# A nanobody against the DnaJ C-terminal domain

The target is a chaperone DnaJ C-terminal domain-containing protein from Bacillales, possibly a single domain of it. The site spans several strands, with neighbouring helices and loops, and mixes nonpolar patches with acidic side chains. All structures and binding effects described here are computed, and none is a laboratory measurement.

Target sequence: MEPHEFFERDGLDIYCEVPLSFAQAALGDEIEVPTLYGDVKLKIPAGTQTGTRFRLRGKGVPNVRGYGQGDQHVIVRVVTPTKLTEKQKQLLREFDRLGGETMHDGPHGRFFEKVKKAFKGEA

Starting nanobody: DVQLQESGGGLVQAGGSLRLSCAASGSLDNIYFMGWWRQAPGKEREFVARISFTGRTKLADSVKGRFTISIDSAENTLALQMNRLKPEDTAVYYCFARFSRKYWGQGTQVTVSS

This is the structural model for those sequences.
Amino acid sequence: MEPHEFFERDGLDIYCEVPLSFAQAALGDEIEVPTLYGDVKLKIPAGTQTGTRFRLRGKGVPNVRGYGQGDQHVIVRVVTPTKLTEKQKQLLREFDRLGGETMHDGPHGRFFEKVKKAFKGEA
Amino acid sequence: DVQLQESGGGLVQAGGSLRLSCAASGSLDNIYFMGWWRQAPGKEREFVARISFTGRTKLADSVKGRFTISIDSAENTLALQMNRLKPEDTAVYYCFARFSRKYWGQGTQVTVSS
């Protein structure tokens, strides 16, 4: 049984958080996660969003007074890297360019294009 | 692959302080947690402290109030500040990093004389 130092507990259930890179979240992956009973493989579907909860049935704490056993919940967090090589920066810029303004449907993409037009209009 | 290199071990008198460092050769992106385990002669390796990627810390009861764990993201180093050291803190201290895989350092000796 893995030590409890990694997990948070709520009744019989346990919780942990694990990070995902952009590539793992977008493309999918298979990762190993700790449980009270050893490591298990967890499949991450392509398109997984931050905060998604994966339920590992029966990997929680046993009920000492009755039947049953809790579950483990793995909460994934998509982590933005804080340090990038120049090559990684180039790849991220190219990724955004290939998606155009619709890559990230929302105000940021359209805001950037609006700002560009405003500056050109002022010149 | 990640490689872990401990430093800062040595001999210190009881009541003294020592600071261990663990440098990671690769990125700490996607790390689940880093921490310190120790092994005294004739004993099993035991948990000392860990810090998760969210910044949450946990320390073994035997070192609470005396040890502090931190990470310097600018230098990619994990630190263990050890204060009010006791002879029973004598052990080899191992850096451990958990990503999807597990990585151990080679260990650094801490000896606390009475």

Residues are numbered sequentially along each chain. At the start, binder Tyr32 and Phe33 in the CDR1 loop and Phe53 in CDR2 cover a patch that includes target Phe6, Val18, Pro19 and Pro34. In CDR3, Arg98 and Lys102 form salt bridges with target Asp39. Each variant is made from the parent sequence, the best design so far, and compared with it. Residues belong to the binder unless assigned to the target.

## CDR1 and the nonpolar patch

Would Ile31Trp/Tyr32Arg/Phe33Met be a step backward for this binder?

No, the prediction is more like standing still, and the parent sequence stays. Arg32 keeps the tyrosine's hydrogen bond to the backbone of target Glu32, but rests on target Phe6 and Pro19, leaving Val18 and Pro34. Met33 still covers target Phe6, and position 31 stays peripheral. Long, flexible side chains can apparently stand in for these rings.

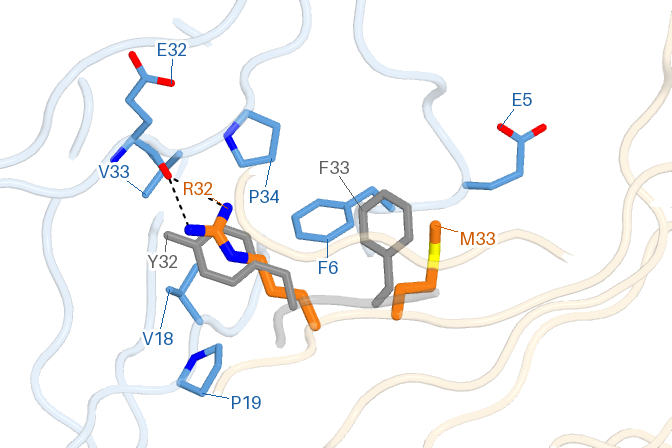
Tyr32Arg/Phe33Met, with old side chains in gray, new ones in orange and target residues, including Phe6, Pro19 and Glu32, in blue. Each close-up shows one of several predicted models, with close polar atoms joined by dashes; the text follows the consensus of the predictions, so the two can differ.

For Tyr32His/Phe33Glu, what is the direction of any change in binding?

Sharply downward, as predicted. The original rings covered target Phe6, Val18, Pro19 and Pro34, whereas the variant cannot be placed reliably. A charge beside target Phe6 may be costly, though His32 could also contribute.

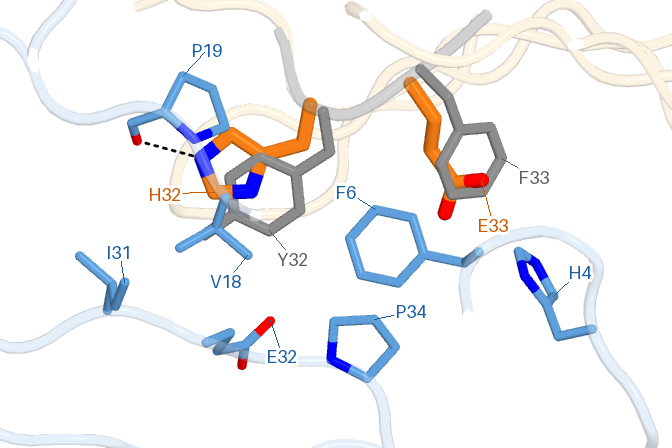
Tyr32His/Phe33Glu with target Phe6, Val18, Pro19 and Pro34.

Does Asp29Leu/Phe53Val make the association less stable?

Yes, it is predicted to be far less stable, and no dependable arrangement emerges. Asp29 only grazed the target, but Phe53 lay across target Glu17, Val18, Pro19, Arg77 and Val79. Valine is plausibly too short to span that surface.

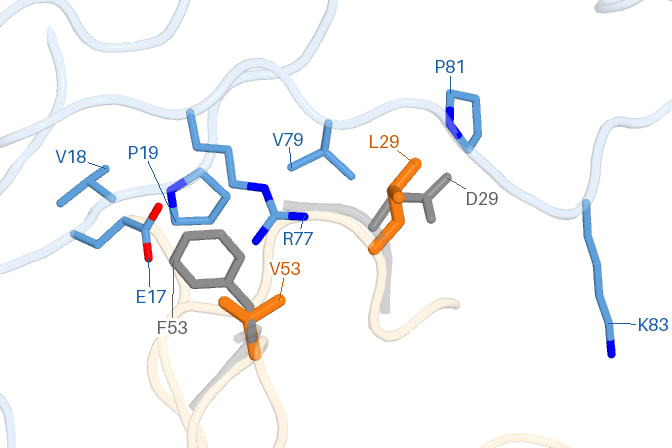
Asp29Leu/Phe53Val with target Glu17, Pro19, Val79 and Pro81.

I only have budget for variants that improve binding. Does Asn30Gly/Tyr32Pro/Phe33Ser qualify?

It doesn't; predicted binding goes down. Gly30 loses the hydrogen bond to target Ser21, Pro32 misses target Val18, Glu32 and Pro34, and Ser33 trades packing against target Phe6 for a bond to the backbone of target Glu5. The binder shifts and Asp29 engages target Thr82, apparently too little to repay the lost coverage.

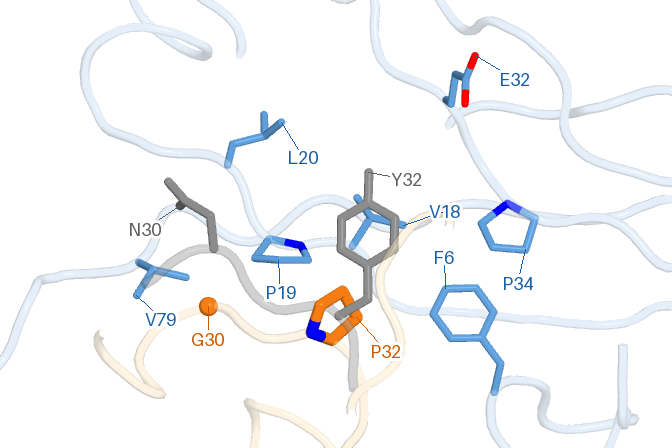
Asn30Gly/Tyr32Pro with target Phe6, Pro19 and Val79.

Which direction does binding move with Phe33Arg/Ser100His?

Steeply downward in the prediction. Phe33 lay against target Phe6 and Ser100 bonded to the backbone of target Glu32, but their replacements have no trustworthy placement. Charge at 33 and bulk at 100 are both possible causes.

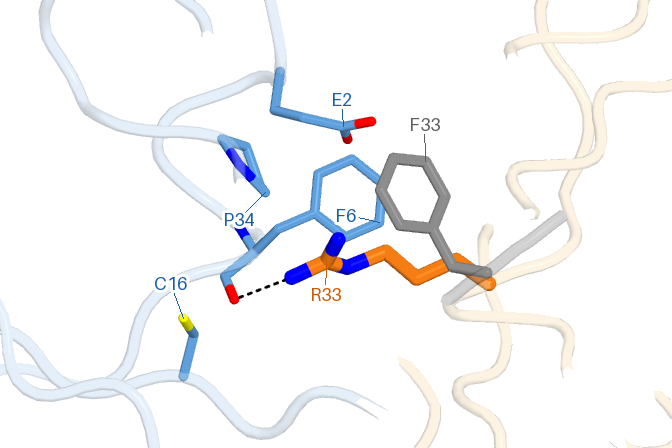
Phe33Arg with target Glu2, Phe6, Cys16 and Pro34.

What is your verdict on Asp29Glu/Tyr32Phe/Lys102Arg: a help, a hindrance, or neither?

Neither, really, for computed binding, so the starting design remains the parent sequence. Glu29 reaches target Pro81 and Arg102 preserves the salt bridge to target Asp39. Phe32 keeps the ring's packing without the hydrogen bond to target Glu32, suggesting that this bond is dispensable here.

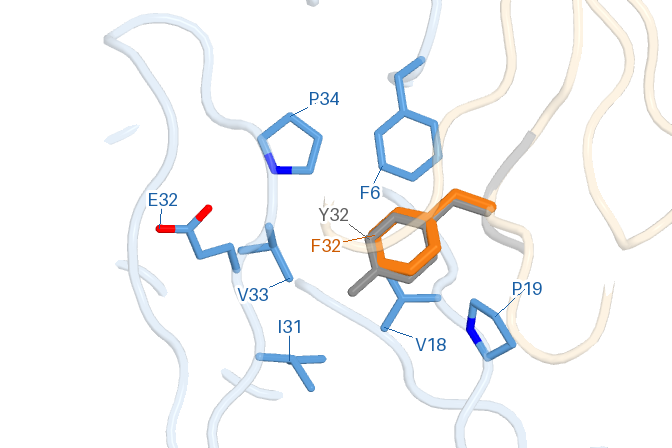
Tyr32Phe with target Phe6, Val18, Pro19 and Pro34.

## The target's Val79 loop and nearby strands

Would Asp29Tyr/Ile31Leu be a step backward?

No, it is a predicted step forward and becomes the parent sequence. Where Asp29 merely brushed target Pro81 and Lys83, Tyr29 lies against target Ser21, Val79 and Pro81 and hydrogen-bonds to the backbone of target Phe22 and Val79. A ring with a polar tip seems to suit this mix of nonpolar surface and exposed backbone. Leu31 hardly meets the target, like the isoleucine before it, although its contribution cannot be separated.

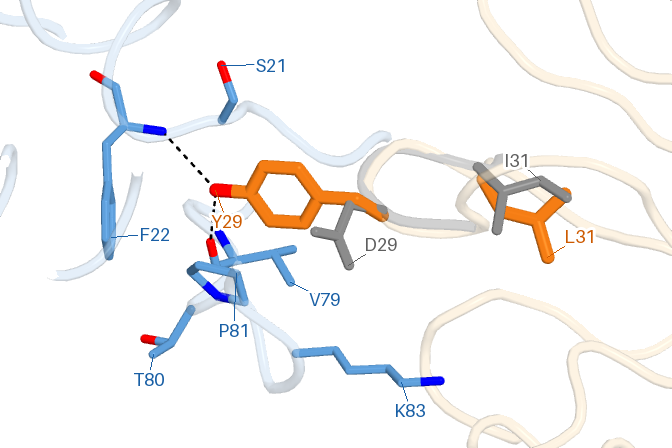
Asp29Tyr/Ile31Leu with target Ser21, Phe22, Val79 and Pro81.

For Tyr29Pro/Asn30Gln/Tyr32Leu, which way does binding change, if at all?

Downward: modelled binding deteriorates. Pro29 keeps none of the tyrosine's steady contacts, Leu32 loses target Val18 and Glu32, and CDR3 gives up polar links through Ser100 and Lys102. Gln30 gains packing against target Pro19 and Val79, seemingly too little to compensate.

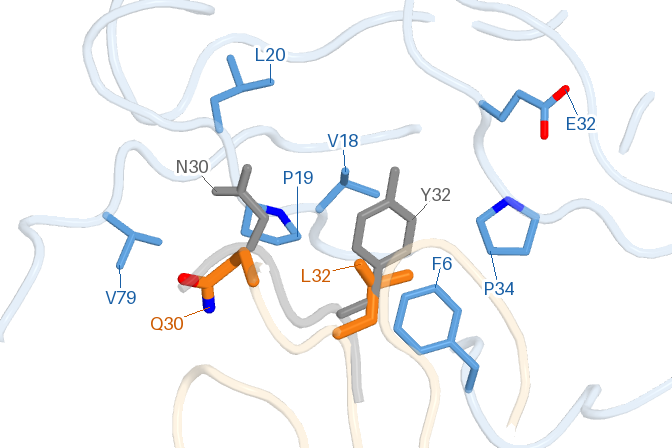
Asn30Gln/Tyr32Leu with target Val18, Pro19, Pro34 and Val79.

Does Leu31Phe/Phe53Val/Arg98Val make the complex less stable?

Yes, much less stable by prediction, with no credible binding geometry. Leu31 was marginal, but the valines remove both the broad ring at 53 and the charge that Arg98 paired with target Asp39. Either loss could matter.

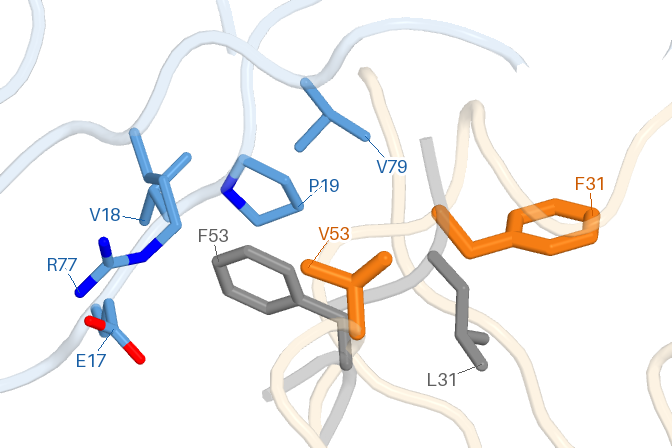
Leu31Phe/Phe53Val with target Glu17, Pro19 and Arg77.

If I can fund only improvements, does Tyr32His/Phe53Tyr/Lys58Phe qualify?

It doesn't; expected binding falls a long way. Tyr32 and Phe53 flanked target Pro19, while Lys58 rested against target Glu5. The variant's position is too uncertain for contacts to explain the drop.

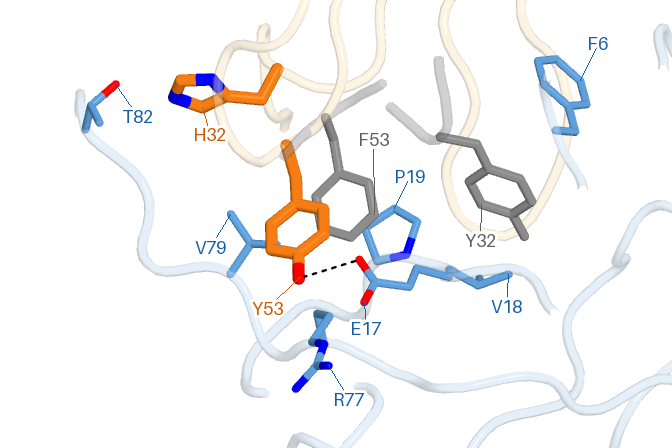
Tyr32His/Phe53Tyr with target Phe6, Glu17 and Pro19.

Which direction does binding move with Tyr29Arg/Tyr32Phe/Ser100Leu?

Downward, as computed. Arg29 bonds to target Ser21 but abandons target Val79 and Pro81. Phe32 keeps its packing, yet neither it nor Leu100 hydrogen-bonds to target Glu32. The leucine instead presses against target Glu32 and Asp39, probably a poor match for a greasy side chain, and the Lys102 salt bridge disappears.

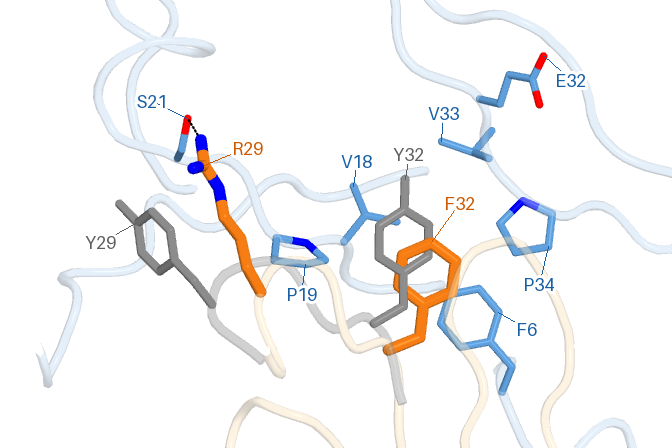
Tyr29Arg/Tyr32Phe with target Pro19, Ser21 and Glu32.

## CDR2 and the surface around target Glu5 and Glu17

Could you give me your verdict on Phe33Tyr/Arg50Asn/Phe53His: a help, a hindrance, or neither?

A help to predicted binding, and this variant is the new parent sequence. Tyr33 retains packing against target Pro3 and Phe6. Asn50 bonds to the side chain of target Glu5, where arginine held the backbone. His53 leaves target Val18, Arg77 and Val79 but gains target Phe6 and a bond to the backbone of target Glu17. These polar contacts may outweigh the backbone bonds that Tyr29 loses, though no single substitution can be credited.

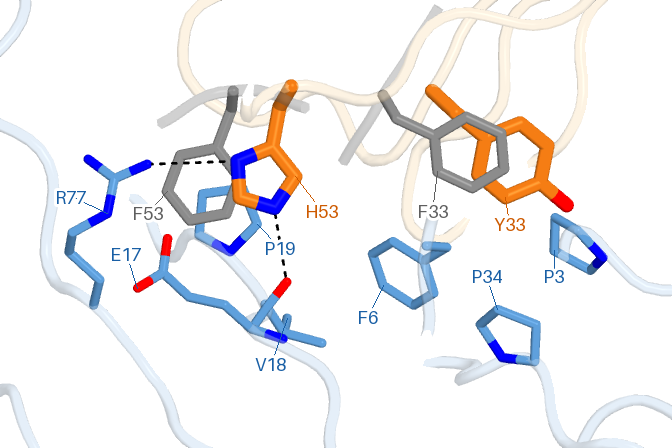
Phe33Tyr/Phe53His with target Pro3, Phe6, Glu17 and Pro19.

Would Tyr29Asp/Tyr33Phe/His53Phe set this binder back?

Yes, predicted binding worsens. Asp29 holds only target Pro81, Phe33 loses target Pro3, and Phe53 recovers its wider footprint without the bond to target Glu17. Asn50 also loses its bond to target Glu5, which suggests that this contact depends on its neighbours.

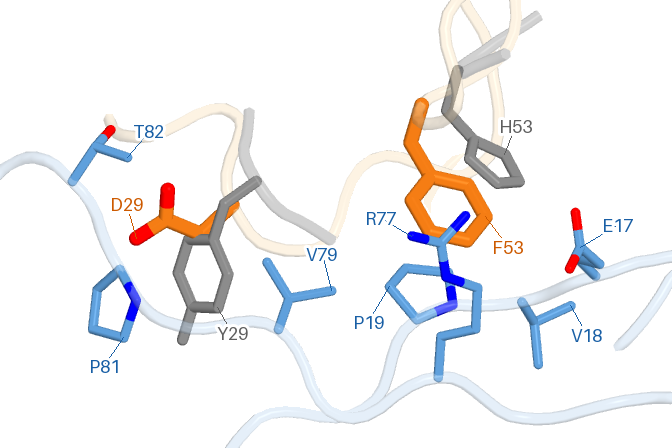
Tyr29Asp/His53Phe with target Glu17, Arg77, Val79 and Pro81.

## CDR1, CDR3 and the target's Ile31–Pro34 strand

For Tyr32Trp/Ser52Thr/Ser100Thr, what is the direction of any change?

Upward: modelled binding improves, and all three substitutions join the parent sequence. Trp32 adds target Ile31 and Val33 to the tyrosine's footprint, and its backbone partner switches from target Glu32 to Pro19. Thr52 touches target Phe6 as well as Glu5. Thr100 stays against target Ile31 and bonds to target Gln24, while Arg98 takes over hydrogen bonding to target Glu32. The slightly larger side chains appear to fill the site more completely.

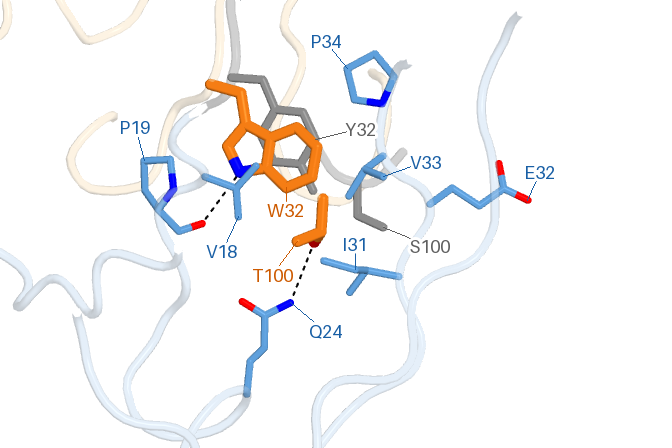
Tyr32Trp/Ser100Thr with target Pro19, Gln24, Ile31 and Val33.

Does Tyr29Val/Leu31Phe/Tyr33Arg destabilize the association?

Yes, severely in the prediction, leaving no reliable complex. Besides changing peripheral Leu31, it removes the rings lying on target Val79 to Pro81 and on target Pro3 and Phe6. The result fits the earlier setbacks with a charge at 33, without proving that cause.

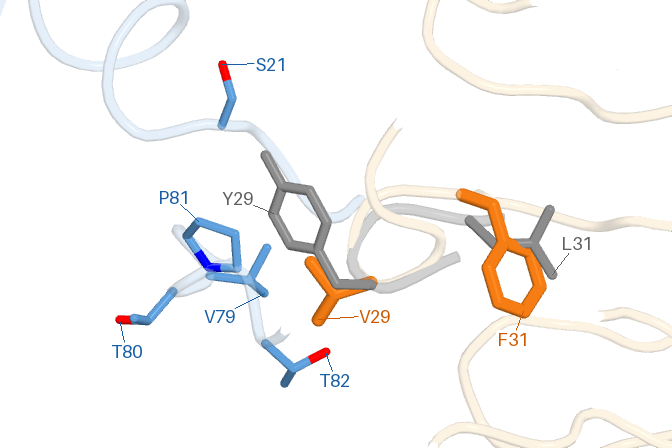
Tyr29Val/Leu31Phe with target Val79, Thr80 and Pro81.

My budget covers only gains in binding. Does Leu31Ile/Trp32Tyr/Tyr33Phe qualify?

It doesn't; computed binding drops sharply. Positions 31 and 33 keep their contacts, but Tyr32 fails to reach target Ile31 and Val33 and bonds to target Glu32 instead of Pro19. His53 also loses target Phe6, and Arg56 moves its packing from target Glu8 to Glu5. Losing the tryptophan is the likeliest cause, although it is not tested alone.

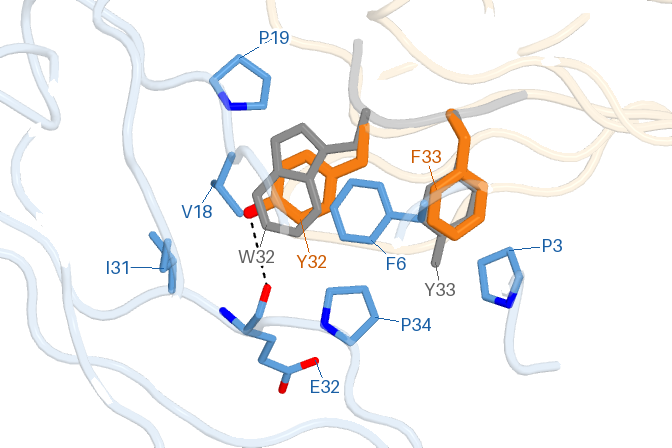
Trp32Tyr/Tyr33Phe with target Pro3, Phe6, Pro19 and Ile31.

Where does binding move with Thr52Asp/Thr100Ile?

Far downward, by prediction, and the new contacts cannot be trusted. Aspartate may be repelled by target Glu5, on which Thr52 rested, while isoleucine lacks the hydroxyl of Thr100, which bonded to target Gln24.

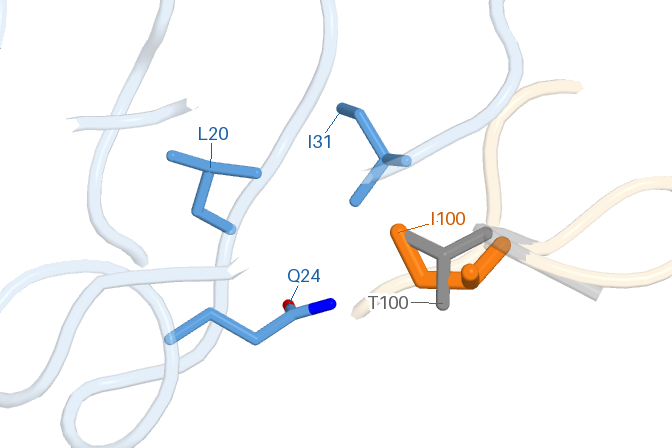
Thr100Ile with target Leu20, Gln24 and Ile31.

Is Leu31Ala/Arg98Gly a help, a hindrance, or neither?

A major hindrance to expected binding, with no convincing fit to the target. Glycine cannot replace the salt bridge from Arg98 to target Asp39 and may also forfeit its bond to target Glu32. Leu31 only skimmed target Pro19, but could help shape CDR1.

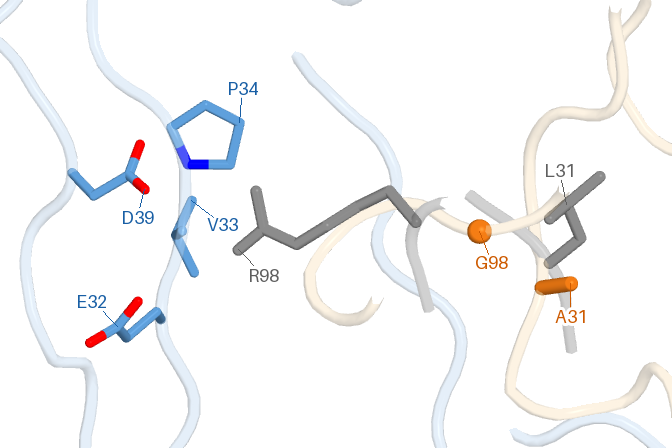
Leu31Ala/Arg98Gly with target Glu32, Pro34 and Asp39.

Would Ser27Ala/Tyr29Met/Thr100Leu be a step backward?

Yes, predicted binding worsens greatly. Ala27 loses a faint contact with target Thr82, and Met29 leaves target Val79, Thr80 and Pro81. Leu100 keeps target Ile31 but not the bond to target Gln24, and Trp32 loses its bond to target Pro19. The damage seems spread across the interface.

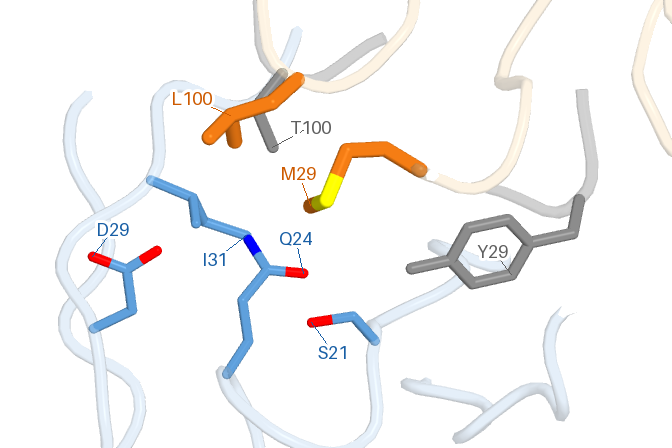
Tyr29Met/Thr100Leu with target Ser21, Gln24 and Ile31, the old binder overlaid on the new pose.

## The whole interface

The best design overall carries Asp29Tyr/Ile31Leu/Tyr32Trp/Phe33Tyr/Arg50Asn/Ser52Thr/Phe53His/Ser100Thr. It is predicted to bind far better than the starting nanobody, and its interface is modelled with confidence.

Final sequence: DVQLQESGGGLVQAGGSLRLSCAASGSLYNLWYMGWWRQAPGKEREFVANITHTGRTKLADSVKGRFTISIDSAENTLALQMNRLKPEDTAVYYCFARFTRKYWGQGTQVTVSS

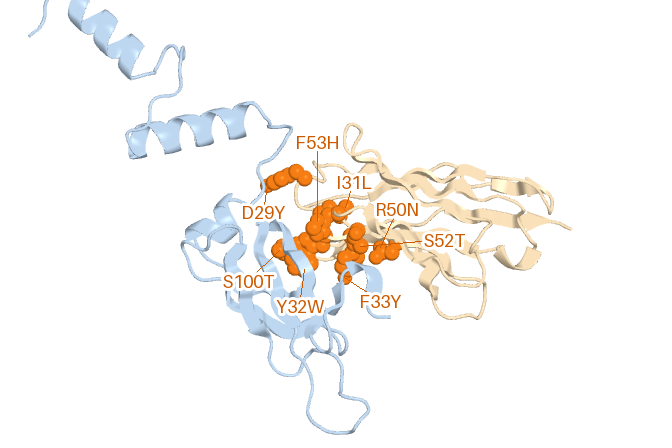
The final complex, with the target pale blue, the binder pale orange and side chains that differ from the start as orange spheres.

What does this target want from a binder?

The predictions favor an aromatic CDR1: tryptophan at 32 across the central nonpolar patch, tyrosine at 33 against target Pro3 and Phe6, and tyrosine at 29 along target Val79 to Pro81. In CDR2 they favor side chains that combine packing with polarity, namely Asn50 and Thr52 at target Glu5 and His53 at target Glu17, alongside Arg56 paired with target Glu8. In CDR3 they favor a small hydroxyl-bearing residue at 100 and positive charges at 98 and 102, facing target Asp39.

They disfavor charge at 33, acid at 52, valine at 53, histidine, proline or leucine at 32, bulky residues at 100, and the loss of Tyr29 or Arg98. Because every variant changes several residues, these preferences are inferences from combinations.